The target, a GntR family transcriptional regulator from Bacillus mycoides: MRIDFKFNIPIYIQITEFIKNQITSGYLKPGDKLASVRELEDQLQVSSNTIQHAFRELEKEDIIIISRGRGRYVTNNLDKISRLCKTRERELVSSFINGMEDLGFVKEEIFSTTLSFVKGNL

The starting design, a 71-residue minibinder: SRERVVRQFRELLEFLQRRLRFRNGGRLSEEDRAMLDELFEKFDRYEADGSDEELISLFADVLSYIAEVFQ

A model of the two together, with the target as the first chain:
């Protein structure tokens, strides 16, 4: 398992995004146990402090839960997971819209299509 | 580029499929499978034909499905 870390983004942020993507893709399910700090340190070749920082951020967001003496687990709060999935959906839709602009669609055509969709689904 | 748009749309369809599996405990319902099969078939035709109108229509279909199922 690898992450191709980018220079201009803090590594702990990239680790949080990696774990969130595992959750939104369904690879990590509600209640699943996360890899330990040591396991991630070995797999990602990143200091334990950086991994712990990423875990603290995920804990603050209530996406993972500490079970004292047992490790860290994906939350069972399905509303939290659903919101995370919706964020990922918006990112993918936005990326596609940007790609359509690269093909030469004017923003008005893309907006009109999106607006028709919203109106049709009220 | 057209190649990038194709990759981005495929990624969106694959995410939708995984999201539906996650919602249903790792399986697709018969209705969801039929809908995804239709979307992937339309996407395959777009890749072969290359019509901009088909891409817009397919995107509208994907948005409609997302709104119906997840909203």
């Amino acid at each position: 398992m690898r992450i191709d870390f980018k220079f201009n983004i803090p590594i702990y942020i990239q680790i949080t995004e990696f774990i969130k993507n595992q959750i939104t893709s369904g690879y990590l399910k509600p209640g699943d146990k996360l890899a330990s700090v040591r396991e991630l340190e070995d797999q990602l070749q990143v200091s334990s402090n950086t991994i712990q920082h990423a875990f603290r951020e995920l804990e603050k967001e209530d996406i993972i839960i500490i079970s004292r003496g047992r490790g860290r687990y994906v939350t069972n709060n399905l509303d939290k997971i659903s919101r995370l999935c919706k964020t990922r959906e918006r990112e993918l839709v936005s990326s596609f819209i940007n790609g359509m602009e690269d093909l030469g669609f004017v923003k008005e055509e893309i907006f009109s299509t999106t607006l028709s969709f919203v109106k049709g689904n009220l | 580029s057209r190649e990038r748009v194709v990759r981005q749309f495929r990624e969106l369809l694959e995410f939708l499929q995984r999201r539906l599996r996650f919602r249903n405990g790792g399986r697709l319902s018969e209705e969801d499978r039929a809908m995804l099969d239709e979307l992937f078939e339309k996407f395959d035709r777009y890749e072969a034909d290359g019509s901009d109108e088909e891409l817009i229509s397919l995107f509208a279909d994907v948005l409609s499905y997302i709104a119906e199922v997840f909203q």

The site was mostly helical. Binder helix 1 lay along the target stretch from C85 to L103, crossing the hydrophobic L92 and F96 and reaching the target's T24 to G26. Binder helix 3 met the target's V93, F96, F105 and F117. Salt bridges joined binder R4, E11 and R19 to target D102, R88 and E89, respectively. Every structure and binding effect described here was computed, and none was measured. Each candidate was made from, and compared with, the best design so far, called the template.

The first candidate carried F22R, I56F and S64F, and its predicted binding went down. Binder F22 had touched target G26 and P30, I56 had rested against target F105, and S64 had no steady partner. The variant could not be placed reliably, so crowding by the new rings was only one possible explanation.

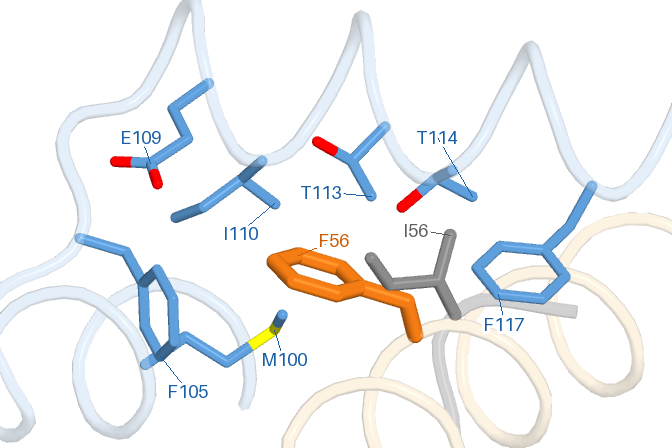
I56F near target M100, F105 and I110, with the old side chain gray, the new one orange and target residues blue, as in all close-ups. Each close-up shows one of several predicted models, with close polar atoms joined by dashes; the text counts only contacts that most of the models share.

With R19E and I56L, the modelled grip on the target loosened sharply, and no dependable binding position emerged. Binder R19 had touched target C85 and paired with E89. Glutamate would put like charges together there, a more obvious hazard than exchanging isoleucine for its isomer beside target F105.

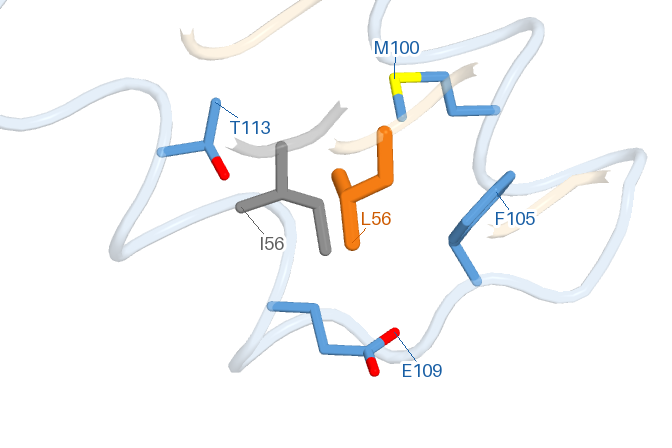
I56L near target M100, F105, E109 and T113.

The predicted effect of Q8A with I56L was neutral. Binder A8 still touched target S95, but lacked the glutamine's hydrogen bond to that residue's backbone and its contact with F96. L56 met target F105 as isoleucine had. Leucine thus seemed tolerable, casting more suspicion on R19E in the previous candidate. The starting design remained the template.

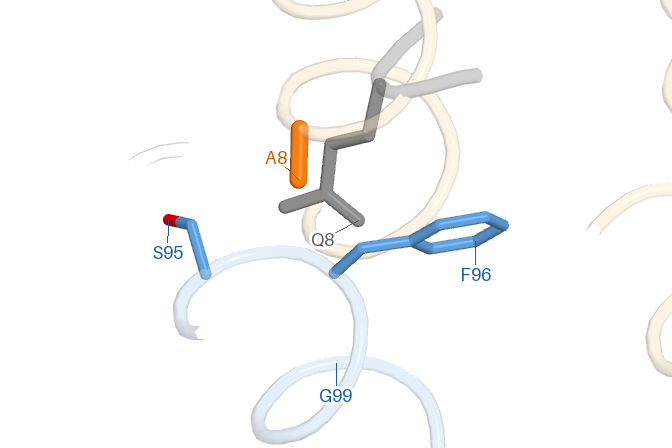
Q8A beside target S95, F96 and G99.

The R4N, Q8N, A67S and Q71Y variant was predicted to bind about as well as the template. The binder lost its salt bridge to target D102 and the contact between position 67 and target F117, while N8 kept the hydrogen bond to target S95. The new Y71 reached target K86 and hydrogen-bonded to E89. Gains and losses may have cancelled, and none of the mutations was kept.

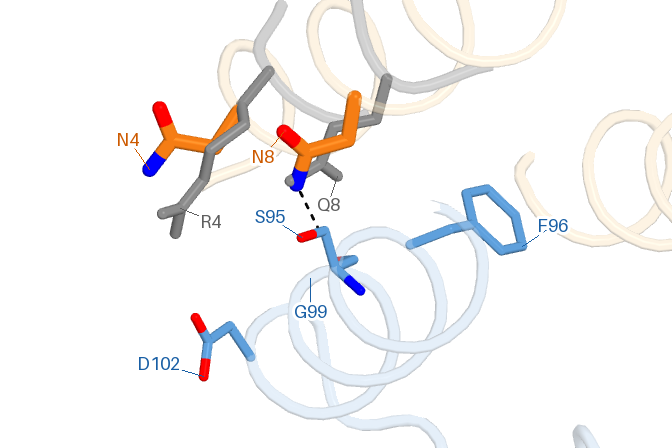
Q8N and R4N near target S95, F96, G99 and D102.

When F9L, I56L and F59G were set against the template, the computed binding was superior, and all three were carried forward. Binder L9 kept the contact with target F96. F59 had lain against target V93, F96 and I97, whereas glycine only grazed F96. Yet L56 now nestled among target F96, M100, F105 and I110, and binder E53 and A60 gained contacts with target F105 and T113. Since I56L had not reached so far before, removing aromatic bulk probably let helix 3 settle closer.

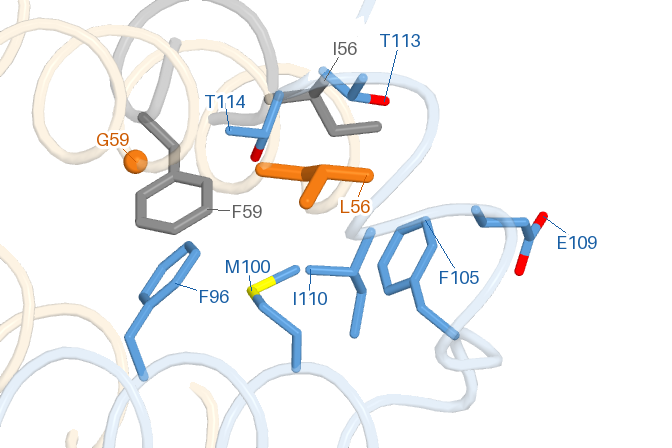
I56L and F59G with target F96, M100, F105 and I110.

L63V with F70M was likely an improvement, and the pair entered the template. The shorter binder V63 stayed against target V93 and exchanged F96 for F117. Binder F70 had only brushed target E89, but M70 lay along C85, K86 and E89. A flexible methionine may have followed the carbon portions of those side chains better than a rigid ring, though neither mutation was tested alone.

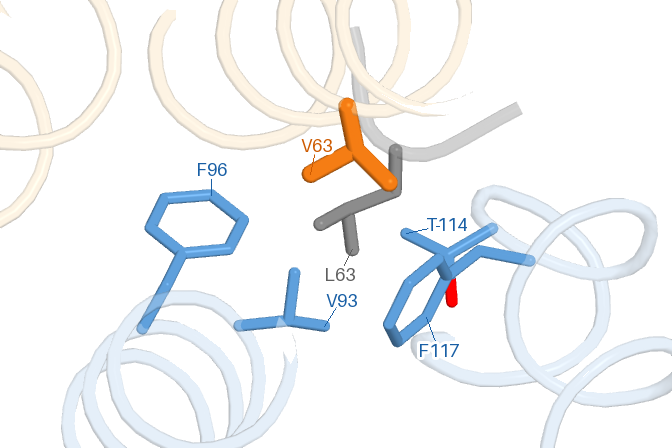
L63V among target V93, F96, T114 and F117.

Q8Y and A67Q left predicted binding flat. Binder Y8 touched target S95 and F96 without the backbone hydrogen bond, and Q67, like the alanine, made only glancing contacts. Small gains elsewhere, including a salt bridge from binder E11 to target R88, brought no net benefit, so the template stood.

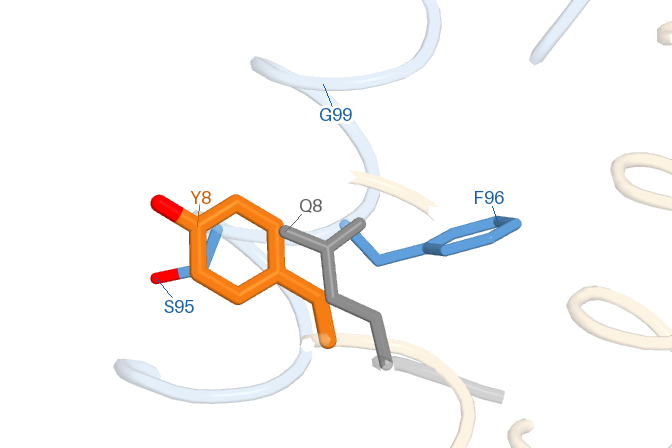
Q8Y beside target S95, F96 and G99.

Under Q8M and R18L, the computed grip loosened. Binder M8 retained target S95 but lost both the hydrogen bond and F96, while L18 touched target S25 as arginine had. Other variants had shed that bond without a net cost, so an oily leucine beside the polar serine was a plausible, unproven culprit.

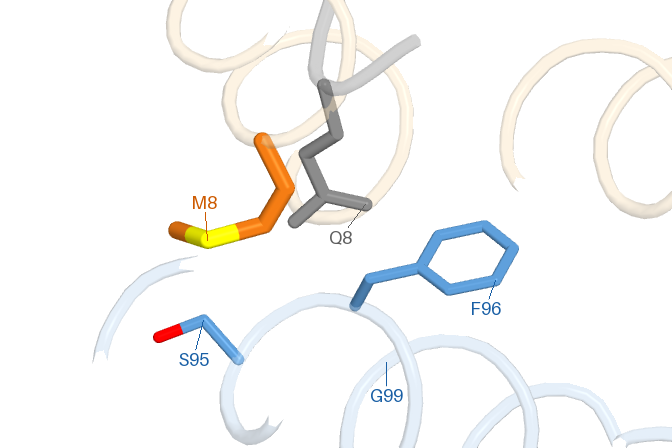
Q8M next to target S95, F96 and G99.

The modelled effect of Q8A with F22I was positive, and both were adopted. This time binder A8 touched target F96 as well as S95, and I22 kept the contact with target G26. Binder R4 gained target G99, L12 gained target V93, and E11 paired with target R88. Smaller side chains may have seated helix 1 more snugly, although Q8A had been part of a neutral pair on the starting design.

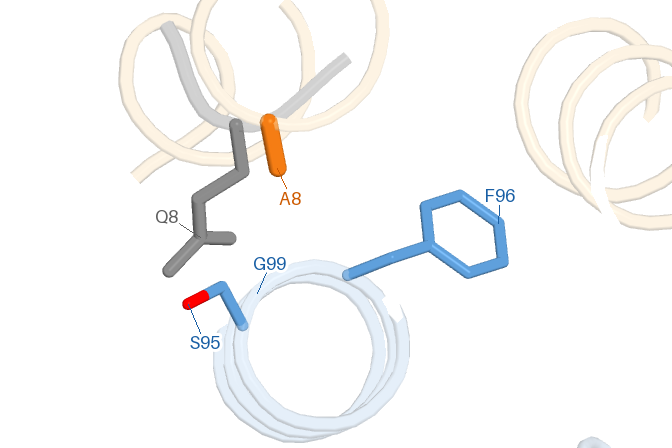
Q8A with target S95, F96 and G99.

The R18Q and D61E variant was expected to bind the target better, and became the template. Binder Q18 stayed against target S25, offering a neutral polar group suited to serine. D61 had lacked a steady partner, but the longer E61 reached target F117. The salt bridge between binder E11 and target R88 disappeared, as did some contacts of binder R4 and V5, suggesting that these were dispensable.

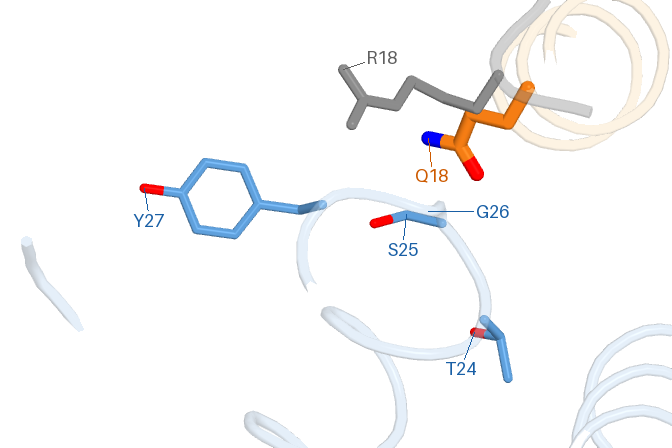
R18Q near target T24, S25, G26 and Y27.

Compared with that template, L9Y, R19K, L56F and S64G gave far inferior predicted binding, with no trustworthy arrangement of the complex. Binder L9 had touched target F96, R19 had by now been hydrogen-bonding to the backbone of target T24, and S64 had met target F117. L56 had filled the hollow lined by target F96, M100, F105, I110 and T113. A ring might have overfilled it, and glycine can destabilize a helix, but the causes could not be separated.

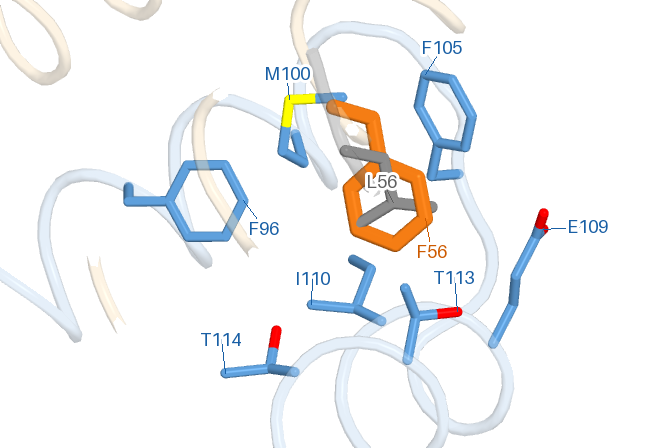
L56F among target F96, M100, F105, I110 and T113.

D52H, G59V, A60F and E61M were likely a major setback, leaving the binder's placement uncertain. Binder D52 had lain against target L103 and F105, and E61 against target F117. G59 had skirted target F96, while A60 sat close to target T113, T114 and F117. Enlarging those two small residues could have pushed helix 3 away from the surface.

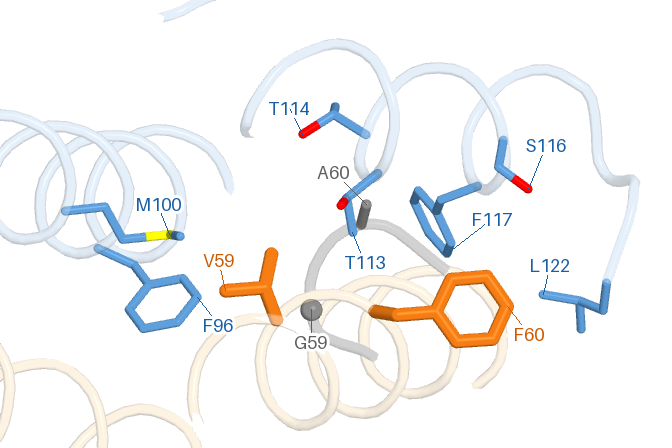
A60F and G59V near target F96, T113, T114 and F117.

With R19Q, S57E, S64A and I66L, predicted binding went up, and all four were retained. Binder Q19 preserved the hydrogen bond to target T24 without a positive charge, though it lost C85. A64 extended the serine's contact with target F117 to include V118, and a helix-favoring methyl group plausibly suited that hydrophobic patch. E57 remained marginal to the interface, and L66 eased away from target E89.

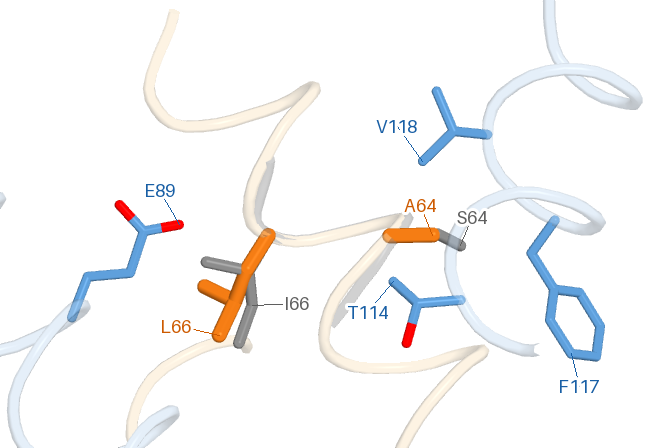
S64A and I66L with target E89, T114, F117 and V118.

The modelled grip of the A8K and E11Q variant neither tightened nor loosened, and the template was unchanged. Binder K8 met target S95 and F96 as alanine had, and Q11 kept the contact with target L92. Both positions seemed to lie at the rim, where polar ends can point toward water and charge matters little.

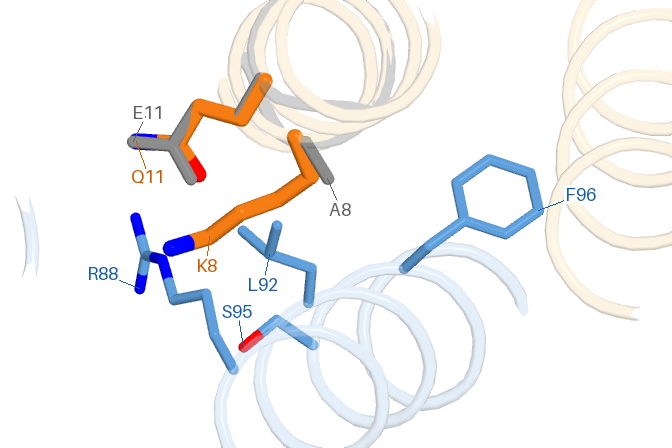
A8K and E11Q near target R88, L92, S95 and F96.

The computed effect of F15Y with G59I was strongly negative, and no convincing complex formed. Binder F15 had rested against target R88, E89 and L92, where an added hydroxyl might not have fitted. Isoleucine also restored bulk at binder position 59, beside target F96. That echoed the candidate containing G59V, although neither isolated the position.

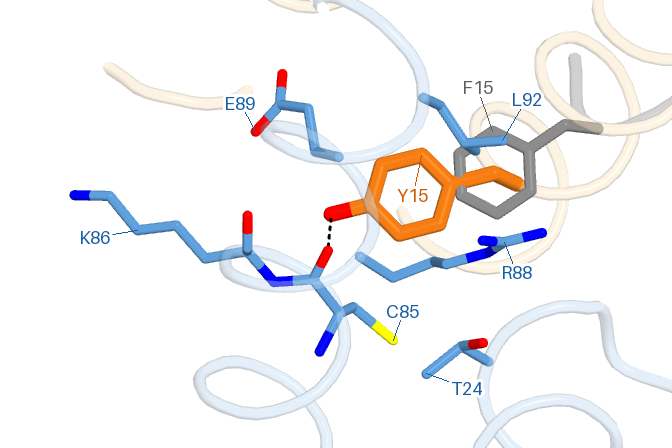
F15Y among target T24, R88, E89 and L92.

The F15I, Q18L and L56E variant was predicted to bind far worse, and its position on the target was unresolved. It removed the binder's ring from beside target L92 and again put leucine next to target S25. It also introduced a carboxylate where L56 had met target F96, M100 and I110. Burying a charge among hydrophobic residues is costly, making L56E a strong suspect.

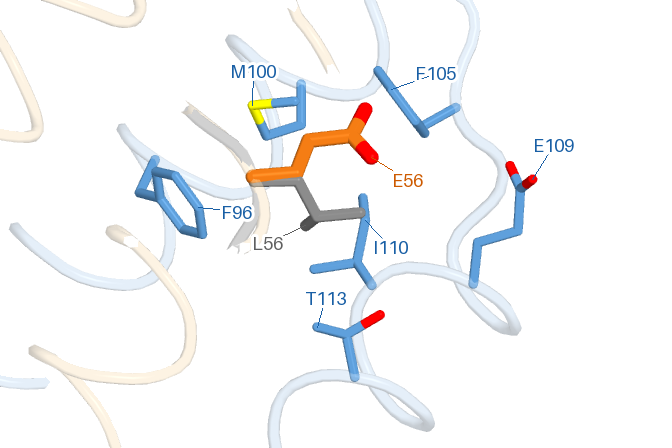
L56E, laid onto the template's pose, near target F96, M100, F105 and I110.

Against the template, A60G with E61S was indistinguishable in computed binding, and was not kept. Binder G60 made only faint contacts where alanine had pressed against target T113, T114 and F117, while S61 still touched F117. Binder V5 and L66 regained contacts with target F96 and E89. Position 60 apparently tolerated shrinking, and position 61 did not seem to need glutamate.

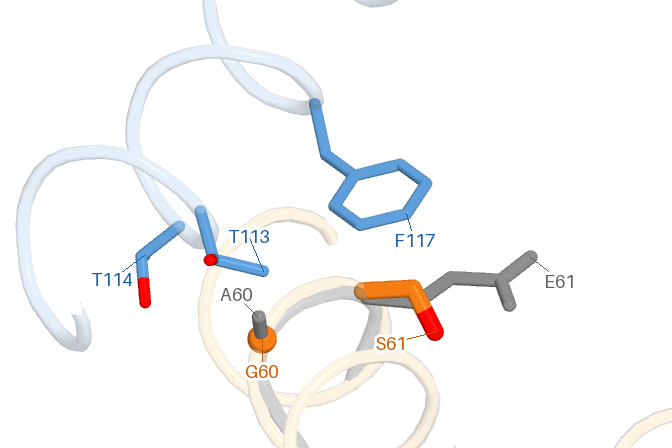
A60G and E61S beside target T113, T114 and F117.

L12N, D52G, E53Y and L55P were likely a severe setback, and the binder found no well-defined seat. Binder L12 had covered target L92, V93 and F96, a poor environment for a polar asparagine. Binder D52 and E53 had flanked target F105. L55 had scarcely reached the target, but proline there could have disrupted helix 3 itself.

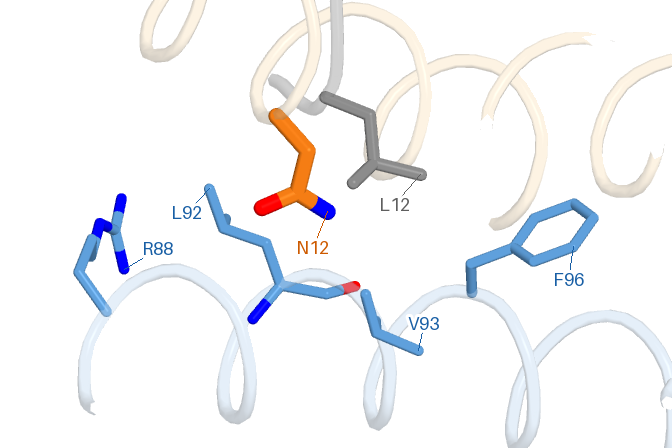
L12N, laid onto the template's pose, with target R88, L92, V93 and F96.

A8T, E53D and L56V sent predicted binding far down. Binder T8 kept target S95 and F96, but the shorter D53 almost lost target F105. V56 still touched target M100, F105 and T113, yet no longer reached F96 or I110. Underfilling that hollow was a likely cause, perhaps compounded by all three replacements being weaker helix formers.

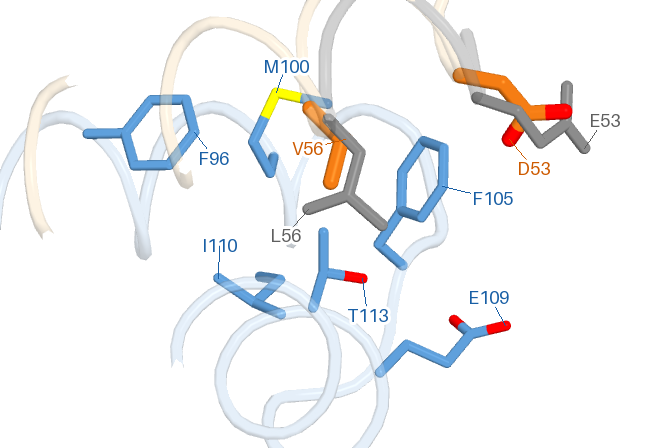
L56V and E53D near target F96, M100, F105 and I110.

The best design overall was the template completed by R19Q, S57E, S64A and I66L. It was predicted to bind far better than the start, with a confidently modelled interface.

Its sequence: SRERVVRALRELLEFLQQQLRIRNGGRLSEEDRAMLDELFEKFDRYEADGSDEELLELGAEVVAYLAEVMQ

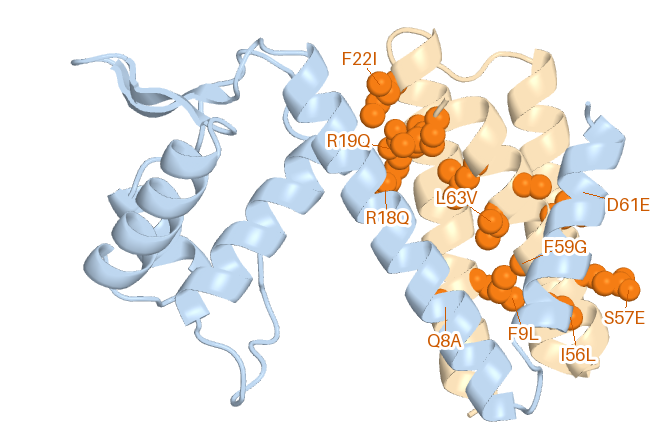
The whole final complex, with the target pale blue, the binder pale orange and side chains that differ from the start as orange spheres.

Because mutations always came in groups, the lessons for single positions remained inferences. The predictions favored a hydrophobic core of carefully sized side chains. On binder helix 1, that meant L9 and L12 against target F96, with L12 also covering L92 and V93, and F15 beside target R88, E89 and L92. On helix 3, it meant L56 in the hollow formed by target F96, M100, F105, I110 and T113, together with glycine at 59 and small residues at 60 and 64, the latter two facing target F117. Binder V63 against target V93, and M70 along target C85, K86 and E89, extended that surface.

At the edges, the predictions favored neutral polar glutamines at binder 18 and 19, next to target S25 and T24, and retained D52 and E53 around target F105. Binder positions 8, 11 and 61 allowed some variety. The changes to avoid were those found in candidates predicted to bind worse: a ring, a charge or a shorter side chain at 56, added bulk at 59 or 60, a polar residue at 12, replacement of F15, leucine at 18, an acid at 19, and proline within helix 3.